# Reading the changes in a minibinder against Helicobacter pylori Era

The target is the Era-type G domain of the GTPase Era from Helicobacter pylori.

Target sequence: KAGFVALIGKPNAGKSTLLNTLLNAHLALVSHKANATRKLMKCIVPFKDKEGYESQIIFLDTPGLHHQEKLLNQCMLSQALKAMGDAELCVFLASVHDDLKGYEEFLNLCQKPHILALSKIDTATHKQVLQKLQEYQKYSSQFLDLVPLSAKKSQNLNTLLECISKYLSP

Starting binder sequence: MSIEEVKELEREVLSFFLSDREKARKLVEEFRDDENKPGRLFYRRMQVLYLLDDDDDDDEEIKEIFEKFIESIQ

Predicted complex (target, then binder):
Amino acid sequence: KAGFVALIGKPNAGKSTLLNTLLNAHLALVSHKANATRKLMKCIVPFKDKEGYESQIIFLDTPGLHHQEKLLNQCMLSQALKAMGDAELCVFLASVHDDLKGYEEFLNLCQKPHILALSKIDTATHKQVLQKLQEYQKYSSQFLDLVPLSAKKSQNLNTLLECISKYLSP
Amino acid sequence: MSIEEVKELEREVLSFFLSDREKARKLVEEFRDDENKPGRLFYRRMQVLYLLDDDDDDDEEIKEIFEKFIESIQ
């Protein structure tokens, strides 16, 4: 099975680090279309889950959204909304150091199911990570799963891919 | 797992996490793919204790954080 996933988050949430880590581990391939004004990138991750089912997870990169989550210009907002509409699943990437305002704004915009990924846990204390998890727990009816991860340390990346593959259509 | 079962299990893991980390880790790993969201989120929280190398936190402070969190979930 193959599925499109919109990767959403502020620029400092670690979106580029996550995609680069997947590429460097040879878990992903890059496909992009270059044109005179805009570059659209797709990161394709072939994945075999623990039960042996194979899938292709296709991340839709939305550069405009991850630059200014609160203050998107009209062109970039339109591209982010289109990527969300083209995807069957969203992953909202939130740094452990960010407040919840970006996620709450995302909830107002997104009409697709989503997974919440809490990034950069390697830069935080146990207390900071656990307190942030508690803050997001009140939205547990809104997200399909919550995955704390570190792209830099390659922690829980397979867990995220397992979650994604579970919720993609057959 | 029910929410009440998750609360009890979280307390149990914390009771021996400091004294027998291997046993705690094995118990937590049983819930990695729990079909119910409360069980999966229990796994996510407890796994944090094994992913981070930061030892700046006091063991008593960690227990207090988990106890407050347990009381806050429905």

Every structure and binding outcome here comes from computation, not from experiment.

## The loop before helix 4, and helix 4 itself

Q: Does the binder change D57T cost us anything in binding to the target?

A: No, it is predicted to gain binding, and this mutant becomes the parent, the design on which further changes are made. In the binder's loop, D57 hydrogen-bonds to the backbone of target H126 and K127. Threonine keeps the bond to K127 and also packs against that residue. Nearby, binder D53 and D55 gain hydrogen bonds to target H126, and D55 settles against target T125. Removing a charge from this very acidic loop may help it lie against the target.

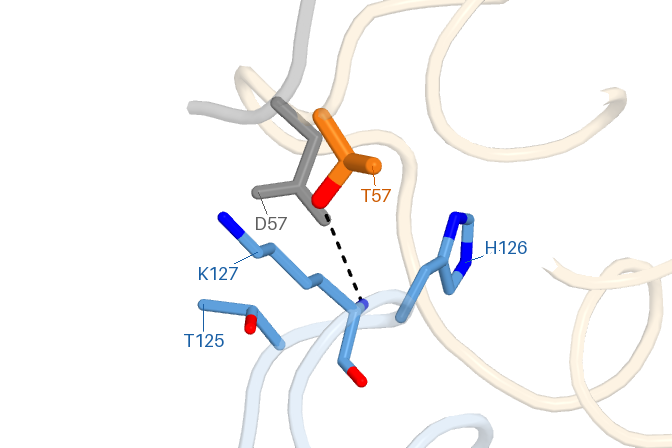
D57T with target T125, H126 and K127, showing the old side chain in gray, the new one in orange and target residues in blue. The close-ups each come from a single predicted structure, whose polar contacts are dashed; the text goes by what most predictions agree on, which may be fewer bonds.

Q: What is the call on F69Y: keep, cut, or indifferent?

A: Indifferent; predicted binding is flat, and the parent stays. F69, in binder helix 4, lies against target L133, Q134 and Q137. Tyrosine adds a hydrogen bond to Q137 but gives up L133, and binder D53 loses its bond to target H126. The gains and losses appear to cancel.

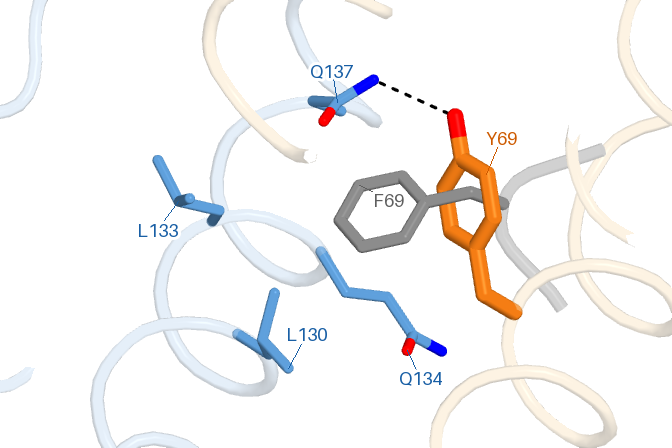
F69Y with target L130, L133, Q134 and Q137.

Q: If we swap in D55E, does the binder hold onto the target any differently?

A: Yes, it is predicted to hold less well. In the binder's loop, D55 rests against target T125 and H126 and hydrogen-bonds to the H126 backbone. Glutamate makes no lasting contact, and the binder sits differently. Since the charge is unchanged, the extra length is the likely problem.

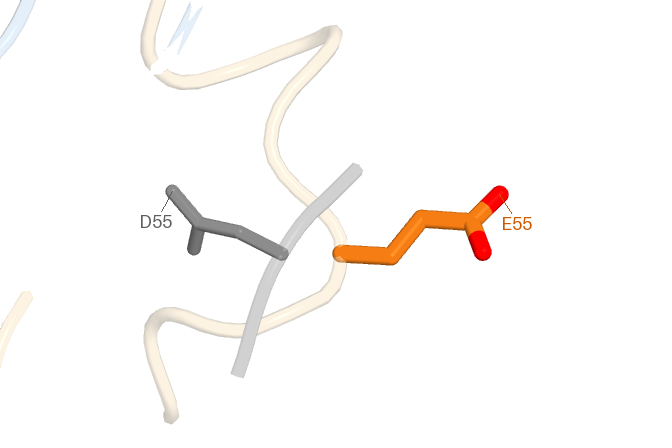
D55E, with the parent overlaid on the mutant's pose and no target residue near enough to draw.

Q: Is D55H likely to strengthen binding?

A: No, it is predicted to weaken it greatly. Histidine replaces the same short, acidic side chain with a bulkier, mostly neutral ring, and the binder can no longer be placed reliably on the target. Together with D55E, this suggests that the spot beside target T125 and H126 suits the compact shape of aspartate.

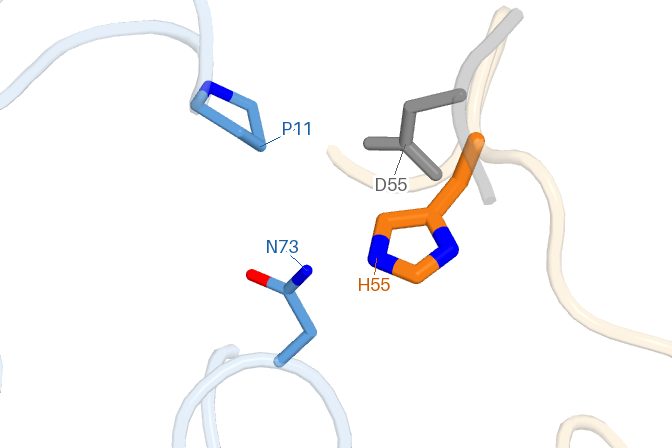
D55H with target P11 and N73, the parent overlaid on the mutant's pose.

Q: Does I65W improve binding to the target?

A: No, it makes predicted binding worse. I65, in binder helix 4, fits against target K127 and L130. Tryptophan touches target Q134 instead, and the binder adopts a different pose. Its large ring system probably does not fit the space isoleucine fills.

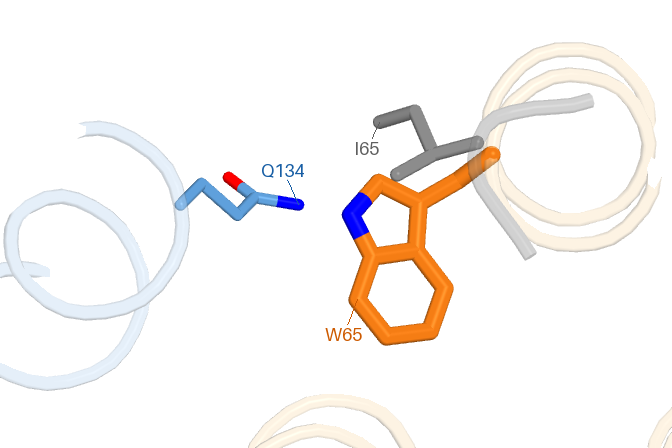
I65W with target Q134, the parent overlaid on the mutant's pose.

Q: Does I65A cost us any binding?

A: Yes, a great deal of predicted binding is lost, and no dependable model of the complex emerges. Alanine is probably too short to cover target L130 and the hydrocarbon stem of target K127. With both a larger and a smaller residue faring worse, this position seems to need a medium-sized hydrophobic side chain.

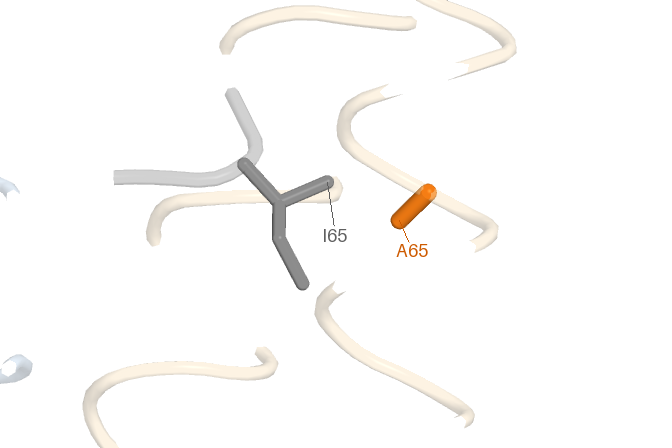
I65A, with the parent overlaid on the mutant's pose and no target residue near enough to draw.

## Helix 3 and the loop that follows it

Q: Keep, cut, or indifferent: where does Q47Y fall?

A: Cut; computed binding worsens sharply. Q47, in binder helix 3, hydrogen-bonds to target N156, a natural pairing of amides. The mutant's placement is too uncertain to read contacts from, but a rigid aromatic ring may be unable to reproduce that bond without crowding its neighbours.

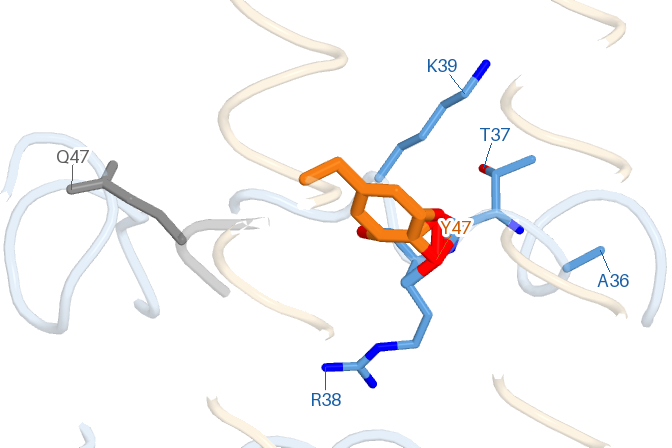
Q47Y with target A36, T37, R38 and K39, the parent overlaid on the mutant's pose.

Q: With R45A/D53E swapped in, does the binder hold on any differently?

A: Yes, its predicted hold is far weaker, with no trustworthy pose. In the parent, R45 of helix 3 only grazes target L130, L133 and Q137, while loop residue D53 bonds through its backbone to target H126. This mutant alone cannot tell us which change does the harm.

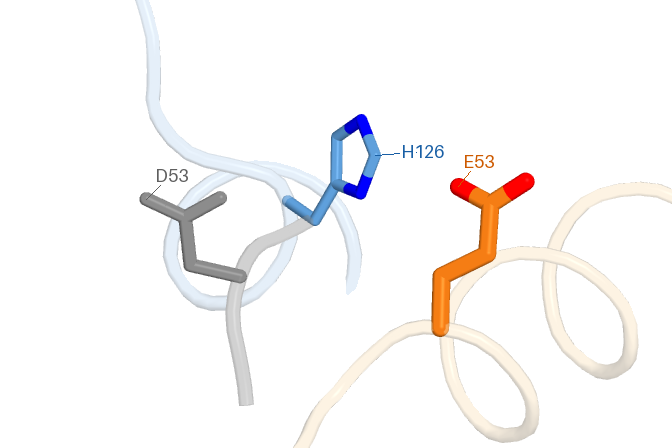
D53E with target H126, the parent overlaid on the mutant's pose.

Q: Is L41M likely to strengthen binding?

A: No, it is expected to weaken it. L41, in binder helix 3, sits against target F143, whereas methionine lies against target D145 and L146. Other contacts shift too, including the loss of binder D53's bond to target H126. Branched leucine may suit the aromatic F143 better than flexible methionine does.

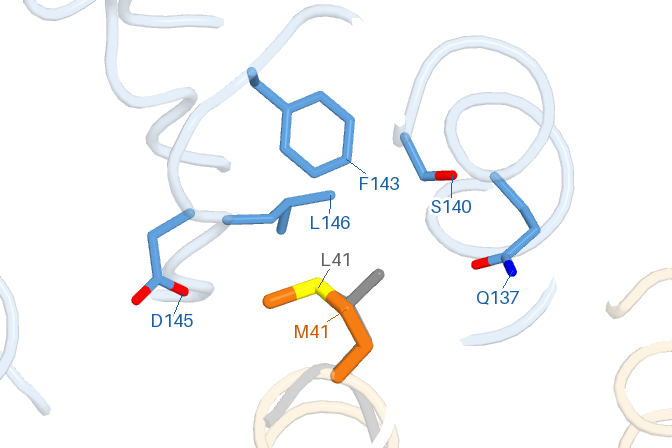
L41M with target Q137, S140, F143, D145 and L146.

Q: Does D53L improve binding?

A: No, modelled binding is much worse, and the binder finds no convincing position. Binder D53 bonds to target H126 through its backbone, which leucine also has, so that contact does not explain the result. Aspartate often stabilizes turns and may help shape this loop.

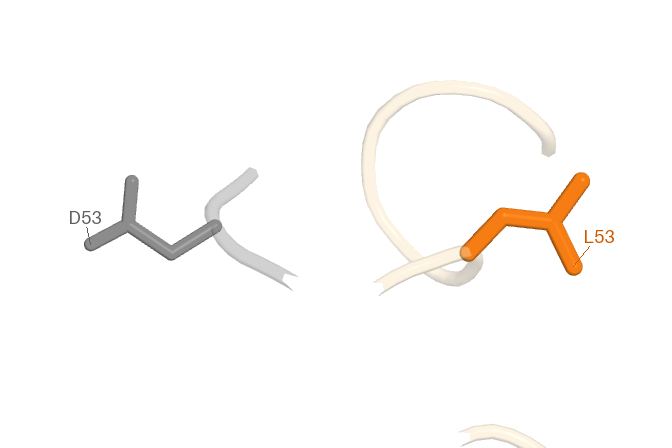
D53L, with the parent overlaid on the mutant's pose and no target residue near enough to draw.

## The contact helices and the helices behind them

Q: Does E10A cost us anything in binding?

A: No, it gains predicted binding and joins D57T in the parent. Neither residue at this site in binder helix 1 makes a stable target contact, so the effect is presumably indirect. Binder R45 now packs against target L130 and L133 and bonds to the L133 backbone, although binder R44 loses its bond to the backbone of target L146. The contacts do not show how the change causes these shifts.

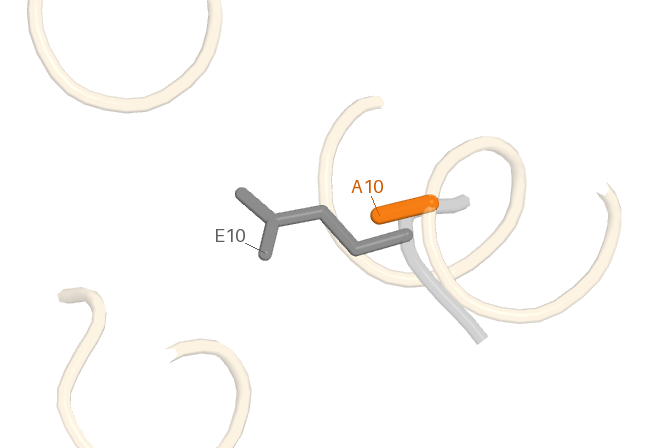
E10A, with no target residue near enough to draw.

Q: What is the call on R32Y/I65M: keep, cut, or indifferent?

A: Indifferent; computed binding is level, and neither change is carried forward. Position 32, in binder helix 2, only brushes target K50 either way. Binder M65 keeps isoleucine's contact with target L130 and also reaches target K127, consistent with a preference for medium hydrophobic residues there. Elsewhere, binder D34 gains a salt bridge to target K166, while binder D33 loses its bridge to target K50.

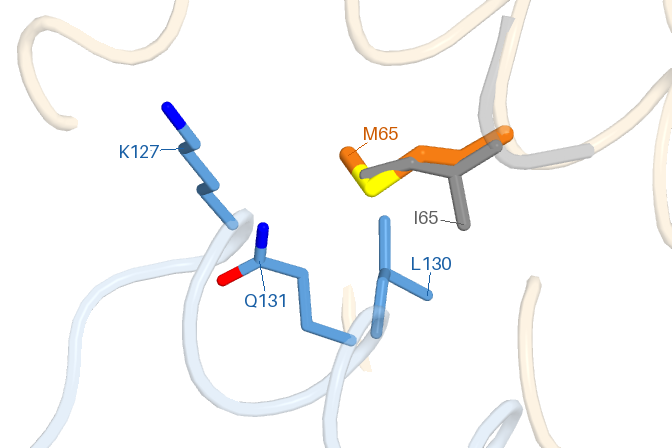
I65M with target K127, L130 and Q131.

Q: If we swap in R45A alone, does the binder's hold change?

A: Yes, it is predicted to lose much of its hold, and its position becomes uncertain. In this parent, binder R45 lies along target L130 and L133 and hydrogen-bonds to the L133 backbone and to target Q134 and Q137. Arginine offers a long hydrocarbon stem and a polar tip, and alanine has neither. This change may also suffice to explain R45A/D53E, though that had an earlier parent.

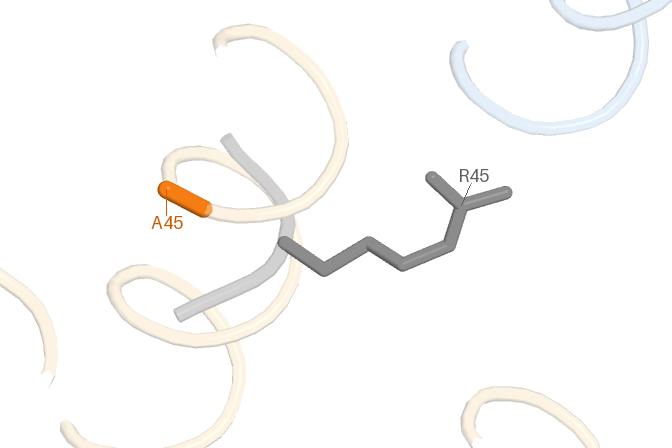
R45A, with the parent overlaid on the mutant's pose and no target residue near enough to draw.

Q: Is K37V likely to strengthen binding?

A: No, the prediction is weaker binding. K37, in binder helix 3, hydrogen-bonds to the backbone of target S140 and F143. Valine only skims those residues and target L144. Backbone carbonyls welcome a donor such as lysine's amino group, so a short, nonpolar side chain probably leaves them without a partner.

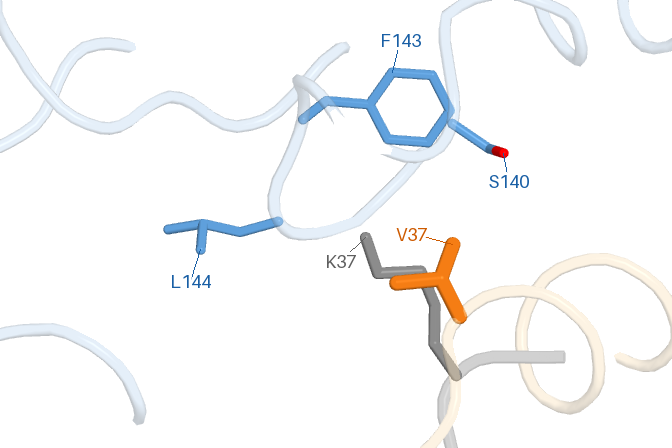
K37V with target S140, F143 and L144.

Q: Does E30K/R45A improve binding to the target?

A: No, it makes predicted binding far worse, leaving no reliable pose. E30, in binder helix 2, has no persistent target contact, while R45A again removes the side chain that covers target L130 and L133. R45A alone is very damaging in this parent, and the charge reversal does not rescue it.

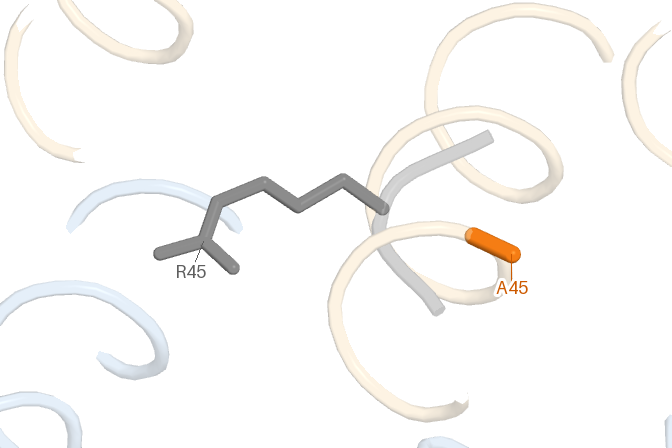
R45A in the E30K/R45A mutant, with the parent overlaid on its pose and no target residue near enough to draw.

## Around target residues 125 to 137

Q: Does I3V/F66L cost us any binding?

A: No, computed binding improves, and both changes enter the parent. Position 3, in binder helix 1, makes no regular target contact before or after. In helix 4, binder F66 presses against target L130, which leucine only just reaches. Elsewhere, binder K37 gains packing with target L144 and binder T57 loses packing with target H126. These contacts do not clearly explain the gain, and neither change can be credited alone.

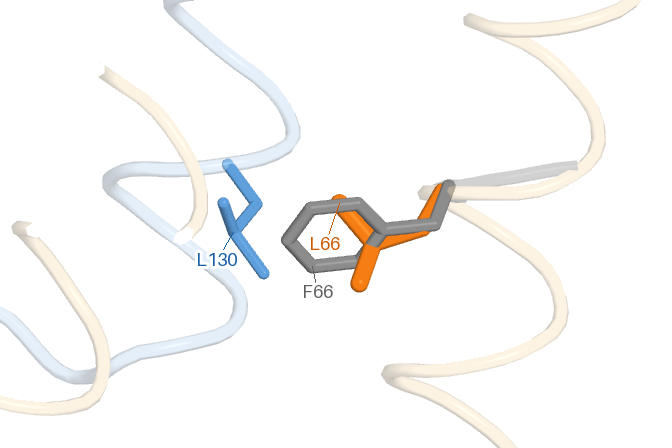
F66L with target L130.

Q: Keep, cut, or indifferent for T57S/K68Q?

A: Indifferent; predicted binding is about the same, so the parent stands. Binder S57 loses threonine's packing against target K127 but bonds to the backbone of both H126 and K127. Position 68, in binder helix 4, stays at the fringe of target Q134. Either small hydroxyl residue seems acceptable in the loop.

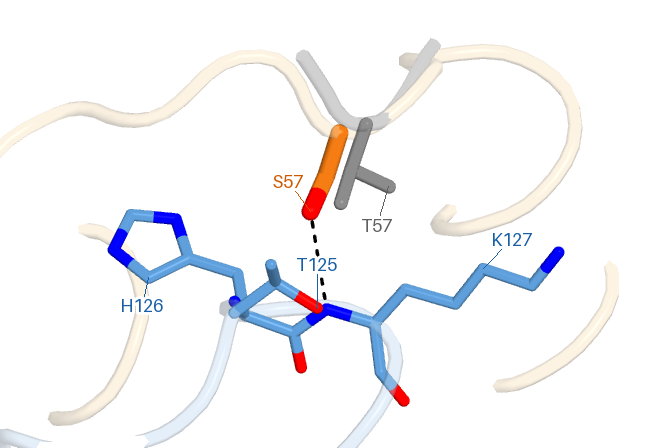
T57S with target T125, H126 and K127.

Q: If we swap D55E into the current parent, does it hold on any differently?

A: Yes, its modelled hold weakens, as it did before. Glutamate again forfeits aspartate's contacts with target T125 and H126. Binder D54 and D56 move against H126, apparently without making up the loss. The same result in two parents strengthens the case that length matters here.

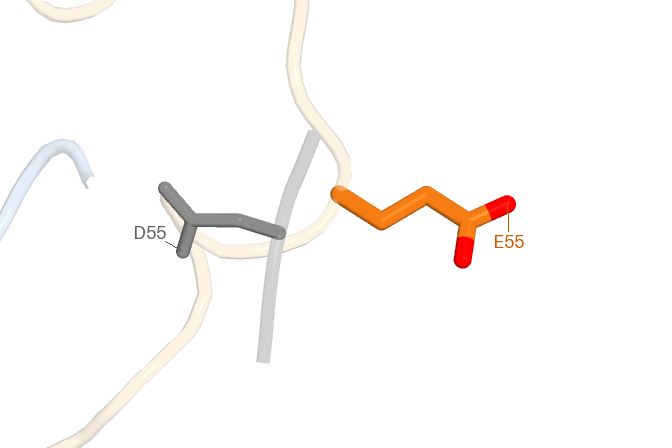
D55E, with the current parent overlaid on the mutant's pose and no target residue near enough to draw.

Q: Is K26Q/R45F likely to strengthen binding?

A: No, it is predicted to weaken it slightly, and the parent stays. Position 26, in binder helix 2, has no lasting target contact either way. Binder F45 keeps the packing against target L130 and L133 but loses arginine's hydrogen bonds. The drop is much milder than with alanine, suggesting that bulk supplies much of this position's value, although K26Q blurs the comparison.

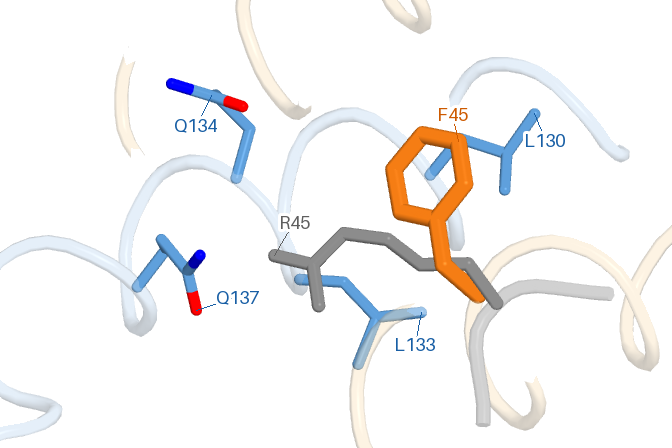
R45F with target L130, L133, Q134 and Q137.

## The whole interface

The best design carries I3V/E10A/D57T/F66L. Its predicted binding is far better than that of the starting binder, and its interface is modelled with confidence.

Final sequence: MSVEEVKELAREVLSFFLSDREKARKLVEEFRDDENKPGRLFYRRMQVLYLLDDDDTDDEEIKEILEKFIESIQ

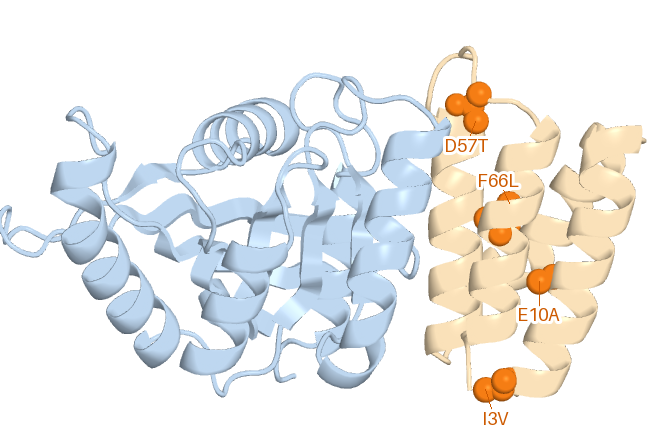
The final complex, with the target in pale blue, the binder in pale orange and side chains that differ from the start as orange spheres.

The predictions favor a binder whose helix 3 combines packing with hydrogen bonds. That means a long donor at 37 for the backbone of target S140 and F143, leucine at 41 against target F143, and glutamine at 47 for target N156. Position 45 needs enough bulk to cover target L130 and L133, with arginine faring best. Binder R40 and R44 form salt bridges with target D145, although no mutant tests them.

Beside target T125, H126 and K127, the predictions favor a binder loop with aspartates at 53 and 55 and a small hydroxyl residue at 57. In helix 4, they favor a medium hydrophobic side chain at 65 against target L130. Changes away from the interface, such as E10A, can also help. They disfavor alanine at binder position 45 or 65, valine at 37, methionine at 41, leucine at 53, large aromatic rings at 47 or 65, and a longer or bulkier residue at 55, even one with the same charge.